Designing a minibinder against a Burkholderiales heavy metal transporter

Target sequence: MIKLSIPDMSCGHCAGVITKTIKELDHDAVIAFDMPARTALLNTTAAQERVVASLADAGYPATVAR

Starting binder sequence: DEKMFLKFAKALVEFKPKVEKNYGIDFIFLMRDGNIYRLPFDVNGVFGYVEIRDDDGDLTLSIESEDELSKEDEKKVKKAALEFIELLKQQ

Backbone model:
């Protein structure tokens, strides 16, 4: 799993938009959001760079966290 | 608890293909807010979520939906939620 930091993620609507964006790259992706932490755990076959770029285009700049 | 969140995420990876095959339910993502975990779902066009509250390992299950679920669909969602809890315990 990849951990993403998504500082602009503030609500459940945000989680829906982020999920739709990622599933356009990988329909089988699994996503778990930690709302207070503004982070997500991601299980995907999509390249990390494509995920980050697509999220930024959707208004949710993200960084890969450890 | 960060360890518990990881357990929920791992359980969802295993659970999602099983629940789609067995019940036709789309659990869309997992969302944590403190000790509350939510699994939004779509069952025959009815949107809702399963809520699991973790009180120091004591898990409480509830189901909320935007419109009334049929009695059969409600039973499917509850059964699926109990299966998710079982997978969670195996993590």
């Amino acid at each position: 799993m990849i951990k993403l930091s998504i500082p602009d993620m503030s609500c459940g609507h945000c989680a829906g938009v982020i999920t739709k964006t990622i599933k356009e790259l990988d329909h089988d992706a699994v996503i778990a959001f930690d709302m207070p932490a503004r982070t997500a755990l991601l299980n995907t076959t999509a390249a990390q760079e494509r995920v980050v770029a697509s999220l930024a285009d959707a208004g949710y700049p993200a960084t890969v966290a450890r | 608890d960060e360890k518990m969140f990881l357990k929920f995420a791992k359980a969802l990876v295993e659970f999602k293909p099983k629940v789609e095959k067995n019940y036709g339910i789309d659990f869309i993502f997992l969302m944590r807010d403190g000790n509350i975990y939510r699994l939004p779902f779509d069952v025959n066009g009815v949107f809702g979520y399963v809520e699991i509250r973790d009180d120091d390992g004591d898990l409480t299950l509830s189901i909320e939906s935007e419109d009334e679920l049929s009695k059969e669909d409600e039973k499917k969602v509850k059964k699926a939620a109990l299966e998710f809890i079982e997978l969670l315990k195996q993590q």

Every structure and effect described here comes from computational prediction, not from measurement.

1. Consider Phe5→Leu with Leu30→Lys in the binder. Does the pair raise, lower or preserve binding? It lowers predicted binding sharply. In the starting design, Phe5 on the first helix rests against target Ala32, Phe33, Asp34 and Leu41. Leu30 on the first strand covers target Ala32 and forms backbone hydrogen bonds with target Ile31 and Phe33. The variant cannot be placed reliably on the target. Burying a charged lysine is a plausible cause, though neither substitution is tested alone. The starting sequence remains the working design.

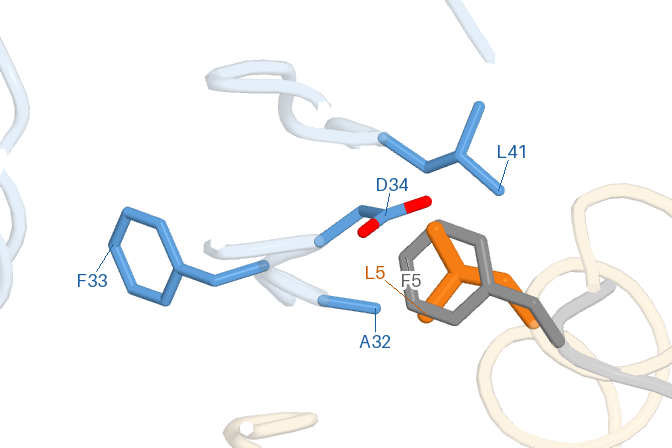
Binder Phe5→Leu beside target Ala32, Phe33, Asp34 and Leu41, with the old side chain gray, the new one orange and target residues blue. Here and below, any dashes link polar atoms that lie close in one sampled model; the text counts only contacts that most of the models share.

2. What would you expect from Asp33→Asn in the binder's first strand? Expect roughly unchanged binding. Both side chains only graze target Pro36, which suggests that the charge here matters little. The substitution is not kept.

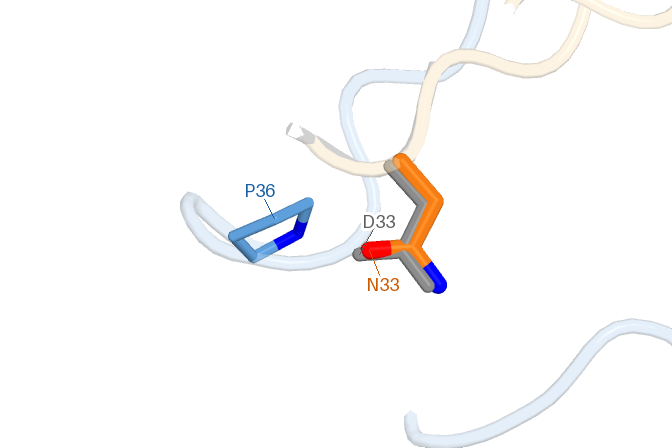
Binder Asp33→Asn beside target Pro36.

3. Will Ala9→Val with Leu30→Met let the binder engage the target more strongly? No, less strongly, by prediction. On the first helix, Ala9 touches target Met1 and Leu41, whereas valine keeps only Met1. Binder Met30 retains leucine's contacts. Some packing is gained elsewhere, but the losses include binder Glu2's salt bridge to target Lys3 and binder Ile28's backbone hydrogen bond to target Lys23. Either substitution could be responsible, and both are dropped.

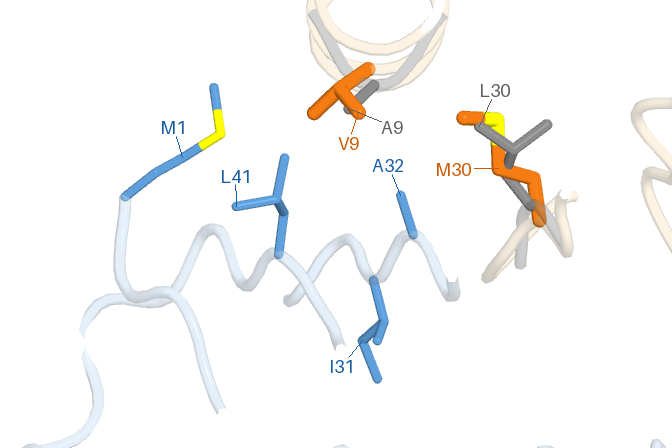
Binder Leu30→Met and Ala9→Val with target Met1, Ile31, Ala32 and Leu41.

4. Put plainly, does Leu30→Trp with Met31→Ile help or harm the binder? It harms predicted binding severely. In the working design, Leu30 pairs with the target's strand and Met31 leans on target Met35, but the variant has no dependable bound arrangement. Tryptophan may be too large for the space over target Ala32, although isoleucine could contribute. Neither is kept.

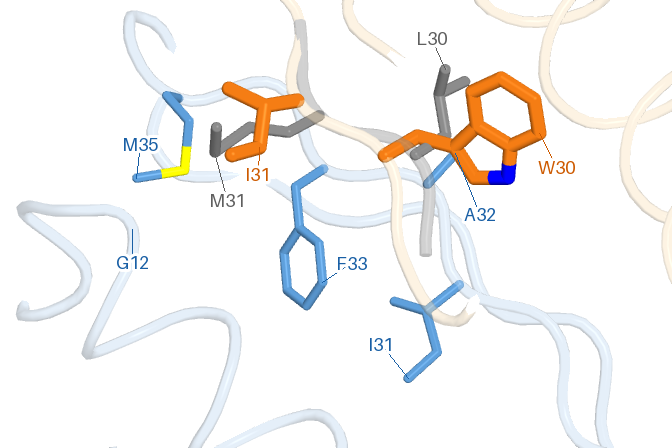
Binder Leu30→Trp and Met31→Ile with target Gly12, Ile31, Ala32, Phe33 and Met35.

5. Do Glu2→Ser, Phe5→Trp and Met31→Phe undermine what the working design does well? Yes, predicted binding falls steeply. Serine, near the start of the binder's helix, loses the salt bridge to target Lys3, and binder Ile28 loses its hydrogen bond to target Lys23. Binder Trp5 reaches the same residues as phenylalanine, while binder Phe31 touches target Phe33 as well as Met35. Extra aromatic bulk apparently fails to repay the lost polar contacts, and all three are discarded.

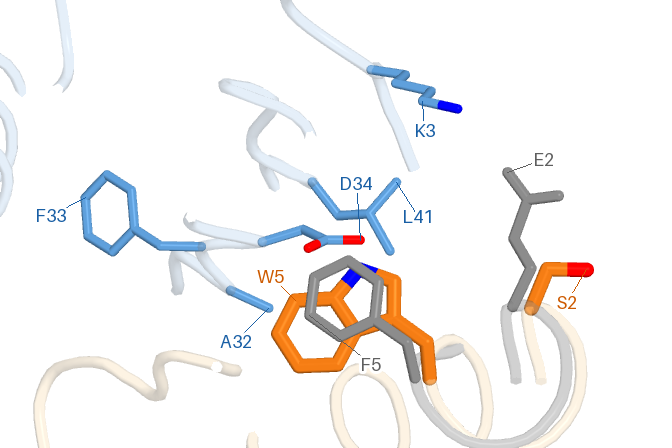
Binder Phe5→Trp and Glu2→Ser with target Lys3, Ala32, Phe33, Asp34 and Leu41.

6. Consider Lys16→His with Phe29→Ala. Does binding rise, fall or hold? It is predicted to rise. Lys16 on the binder's helix puts a positive charge near target Lys23; histidine instead settles against target Asp28 and Val30. On the binder's strand, Phe29 contacts target Ala15, Thr19 and Phe33, while alanine only skims that surface. Binder Asp26 gains a salt bridge to target Lys23, and binder Ile28 trades its hydrogen bond to that lysine for contact with target Thr19. Better charge pairing may explain the gain, even though binder Glu20 now approaches target Asp28. Both substitutions enter the working design.

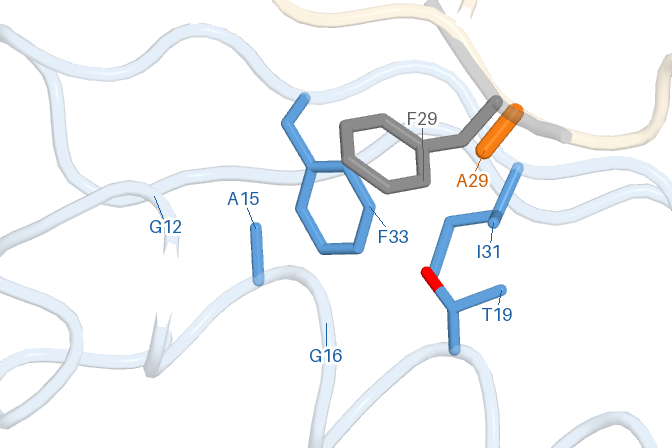
Binder Phe29→Ala among target Ala15, Thr19, Ile31 and Phe33.

7. What would you expect from Leu6→Arg, Ala29→Met and Arg32→Asp together? Expect much weaker binding. Arg32 on the binder's strand makes a salt bridge to target Asp34 and backbone hydrogen bonds to target Phe33 and Met35. Aspartate loses all three, perhaps through repulsion. The strand also slips by one residue, with binder Met29 and Phe27 taking over backbone pairing from Leu30 and Ile28. On the helix, binder Arg6 makes fuller contact with target Leu41, but the variant is set aside.

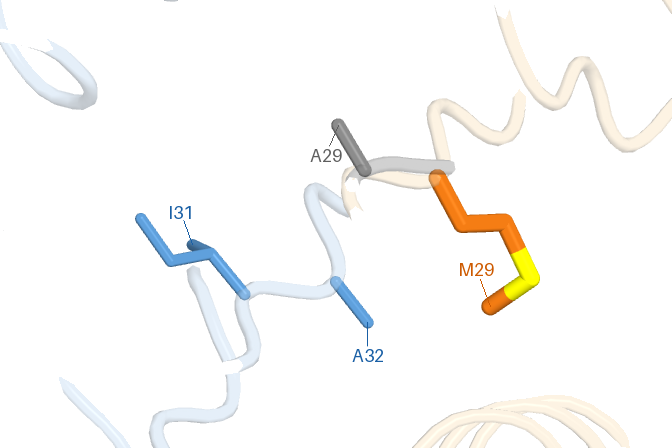
Binder Ala29→Met near target Ile31 and Ala32, with the old binder laid onto the new pose.

8. Will His16→Tyr make the binder hold the target more tightly? No, the modelled hold is weaker. Tyrosine keeps histidine's contacts with target Asp28 and Val30 and adds hydrogen bonds to target Asp28 and the backbone of target His27. These contacts do not explain the decline. Histidine stays.

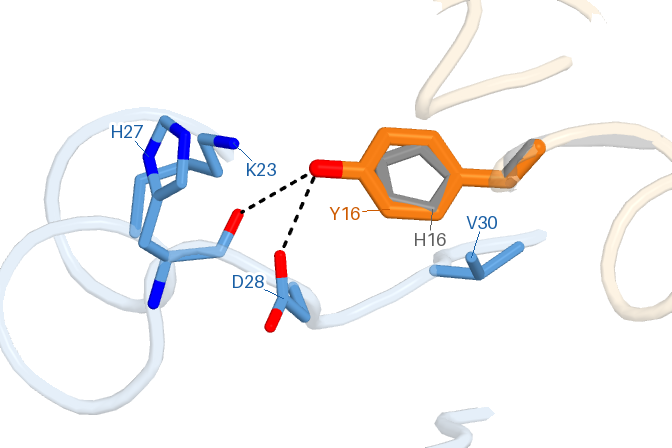
Binder His16→Tyr with target Lys23, His27, Asp28 and Val30.

9. In plain terms, do Phe5→Tyr, Ala9→Val and Asp26→Val help or harm? They harm predicted binding. Valine at binder loop position 26 cannot keep the salt bridge to target Lys23, a likely cost. Binder Tyr5 gains a hydrogen bond to the backbone of target Ala32 but leaves target Phe33 and Asp34, while binder Val9 touches target Met1 as alanine does. Binder Glu2 also comes near the like-charged target Asp34. None of the three is retained.

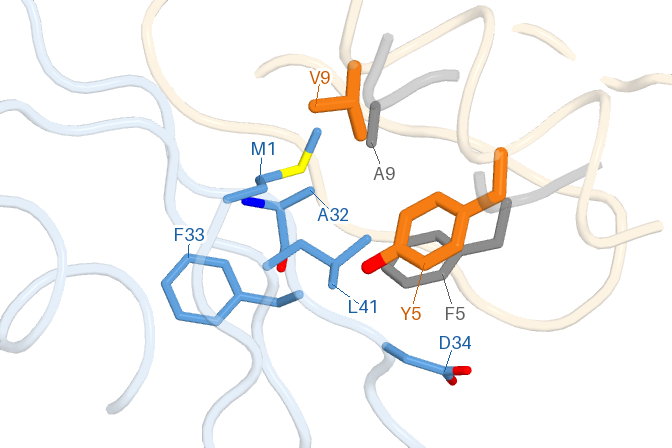
Binder Phe5→Tyr and Ala9→Val with target Met1, Ala32, Phe33, Asp34 and Leu41.

10. Does Leu30→Met alone undermine the working design? Yes, computed binding weakens. Methionine preserves the backbone bonds to target Ile31 and Phe33 and still covers target Ala32, so the contacts offer no reason. Its longer, more flexible chain may cost more to hold in place. Leucine stays.

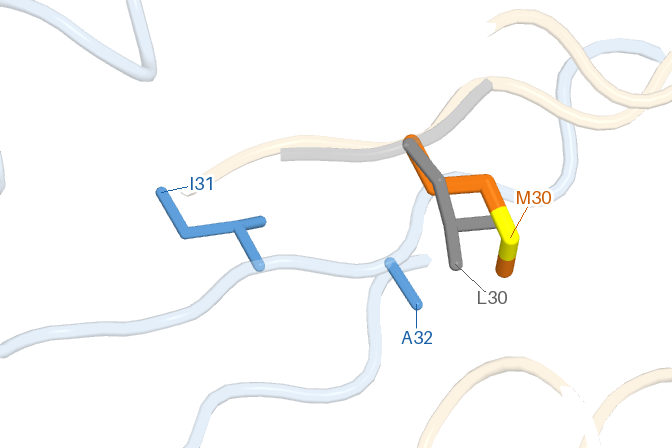
Binder Leu30→Met beside target Ile31 and Ala32.

11. Consider Ile28→Pro, in the loop leading into the binder's first strand. Does it raise, lower or preserve binding? It raises predicted binding. Both residues lie against target Thr19 and Lys23 and share a backbone hydrogen bond with target Ile31, which proline can still accept through its carbonyl. With the contacts unchanged, one inference is that the ring holds the loop in a shape ready for pairing. Pro28 joins the working design.

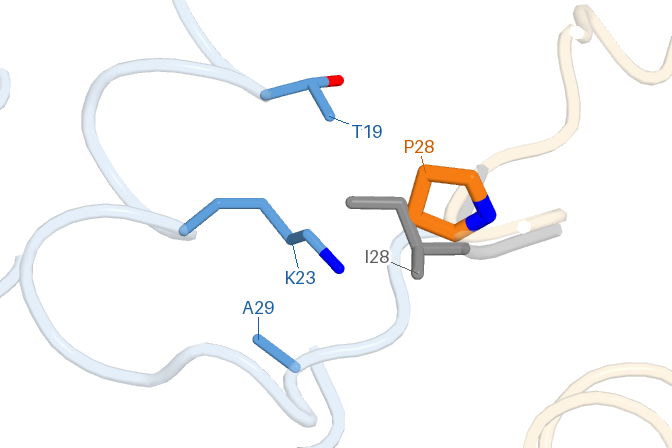
Binder Ile28→Pro with target Thr19, Lys23 and Ala29.

12. What should follow from Pro28→Leu with Arg32→Lys? Expect weaker binding. Binder Leu28 only brushes target Thr19 and Lys23 and loses the backbone bond to target Ile31. Binder Lys32 keeps its backbone bonds but, despite its positive charge, forms no salt bridge with target Asp34. The bridge from binder Asp26 to target Lys23 also disappears. Losses at both ends of the strand probably contribute, and the working design stands.

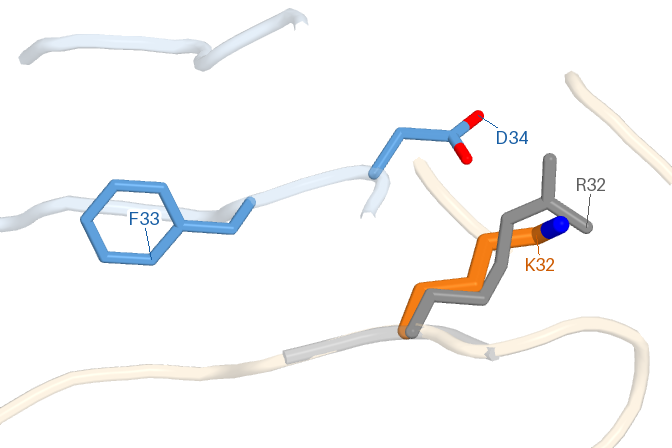
Binder Arg32→Lys beside target Phe33 and Asp34.

13. Will Phe5→Thr with Leu30→Val let the binder engage more strongly? No, about as strongly, by prediction. Binder Thr5 keeps only target Ala32 of the ring's former partners, but neighbouring Leu6 now rests on target Leu41, perhaps compensating. Binder Val30, a residue well suited to strands, preserves leucine's backbone bonds and packing. The smaller pair is tolerated but not adopted.

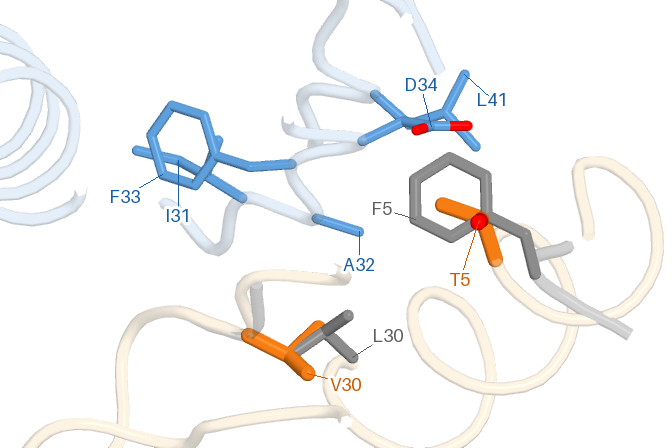
Binder Phe5→Thr and Leu30→Val with target Ile31, Ala32, Phe33, Asp34 and Leu41.

14. Simply put, do Ala9→Gly, Lys10→Leu and Met31→Glu help or harm? They harm predicted binding. Binder Gly9 loosens the contact with target Met1 and may destabilize the helix, while position 10 hardly reaches the target either way. Binder Glu31 keeps methionine's contacts with target Ala15 and Met35 but loses Phe33. A new salt bridge from binder Glu2 to target Arg66 does not rescue the variant, which is dropped.

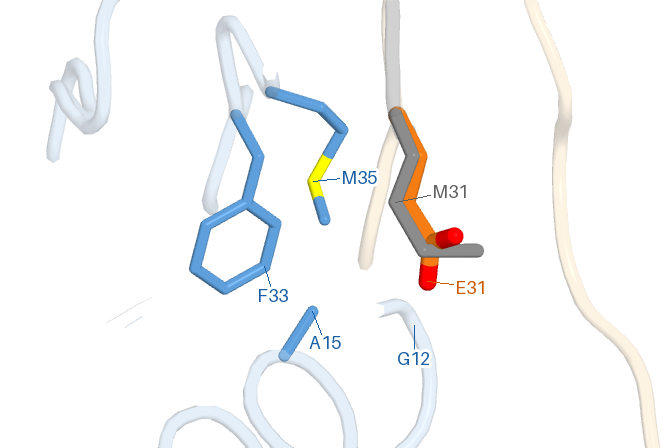
Binder Met31→Glu with target Gly12, Ala15, Phe33 and Met35.

15. Do Ala9→Tyr, Val19→Ala and Met31→Glu undermine the working design? No, they build on it, with stronger predicted binding. Where binder Ala9 reaches only target Met1, tyrosine also spreads over target Ala32, Leu41, Leu42 and Asn43, and hydrogen bonds to the Asn43 backbone. Binder helix position 19 has no lasting target contact before or after, and Glu31 retains methionine's partners, target Ala15, Phe33 and Met35. Tyrosine is the likeliest source of the gain, though it is not tested alone. All three are carried forward.

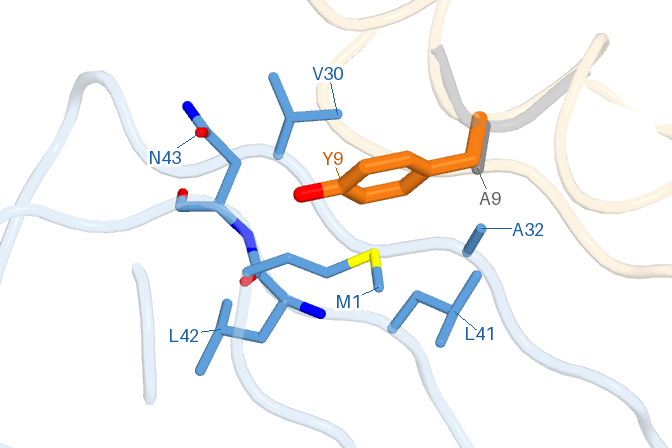
Binder Ala9→Tyr with target Met1, Ala32, Leu41, Leu42 and Asn43.

16. Consider Glu2→Leu, Tyr9→Trp and Glu31→Gln. Do they raise, lower or preserve binding? They roughly preserve it in the prediction. Binder Trp9 extends to target Val30 and Ile31 but gives up the hydrogen bond to target Asn43. Binder Gln31 keeps only target Ala15, Leu2 loses a faint contact with target Lys3, and binder Val13 leaves target Val30. Gains and losses may cancel, and the working design is unchanged.

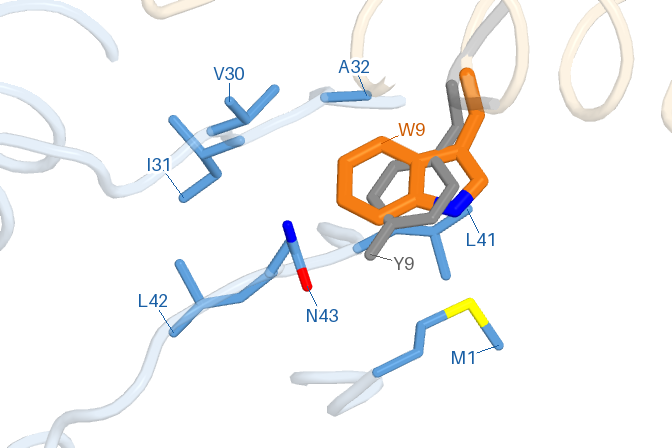
Binder Tyr9→Trp with target Met1, Val30, Ile31, Ala32, Leu41, Leu42 and Asn43.

The best design is variant 15, which carries Ala9→Tyr, Lys16→His, Val19→Ala, Ile28→Pro, Phe29→Ala and Met31→Glu. Its interface is confidently modelled, and its predicted binding is far stronger than that of the starting design.

Final binder sequence: DEKMFLKFYKALVEFHPKAEKNYGIDFPALERDGNIYRLPFDVNGVFGYVEIRDDDGDLTLSIESEDELSKEDEKKVKKAALEFIELLKQQ

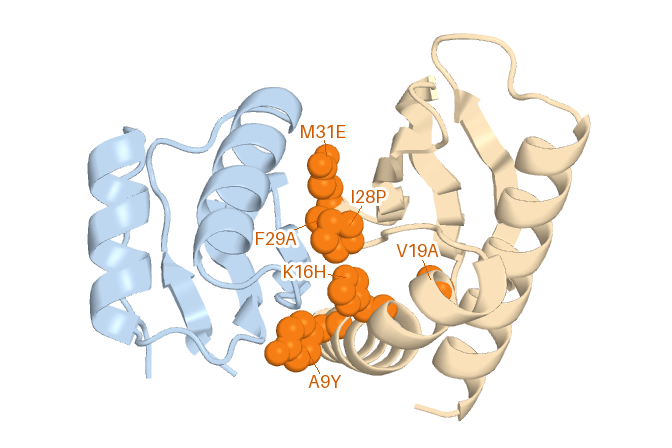
The final complex, with the target pale blue, the binder pale orange and side chains that differ from the start as orange spheres.

The predictions favor a binder whose positions 28, 30 and 32 pair through the backbone with target Ile31, Phe33 and Met35. They prefer proline at 28 and a compact hydrophobic residue at 30, with leucine retained and valine tolerated alongside Thr5. Salt bridges flank this pairing, from binder Asp26 to target Lys23 and from binder Arg32 to target Asp34. Alanine suffices at binder position 29, and 31 accepts methionine or glutamate.

On the binder's helix, the favored designs have a large aromatic residue at 9 covering target Met1 and Leu41 to Asn43, with Leu12, Val13 and His16 gathered around target Val30. Binder Phe5 packs broadly but appears replaceable. The predictions disfavor tyrosine at binder position 16 and methionine at 30. On the less certain evidence of combined substitutions, they also argue against lysine or tryptophan at 30, lysine at 16, glycine or valine at 9, and the loss of either flanking salt bridge.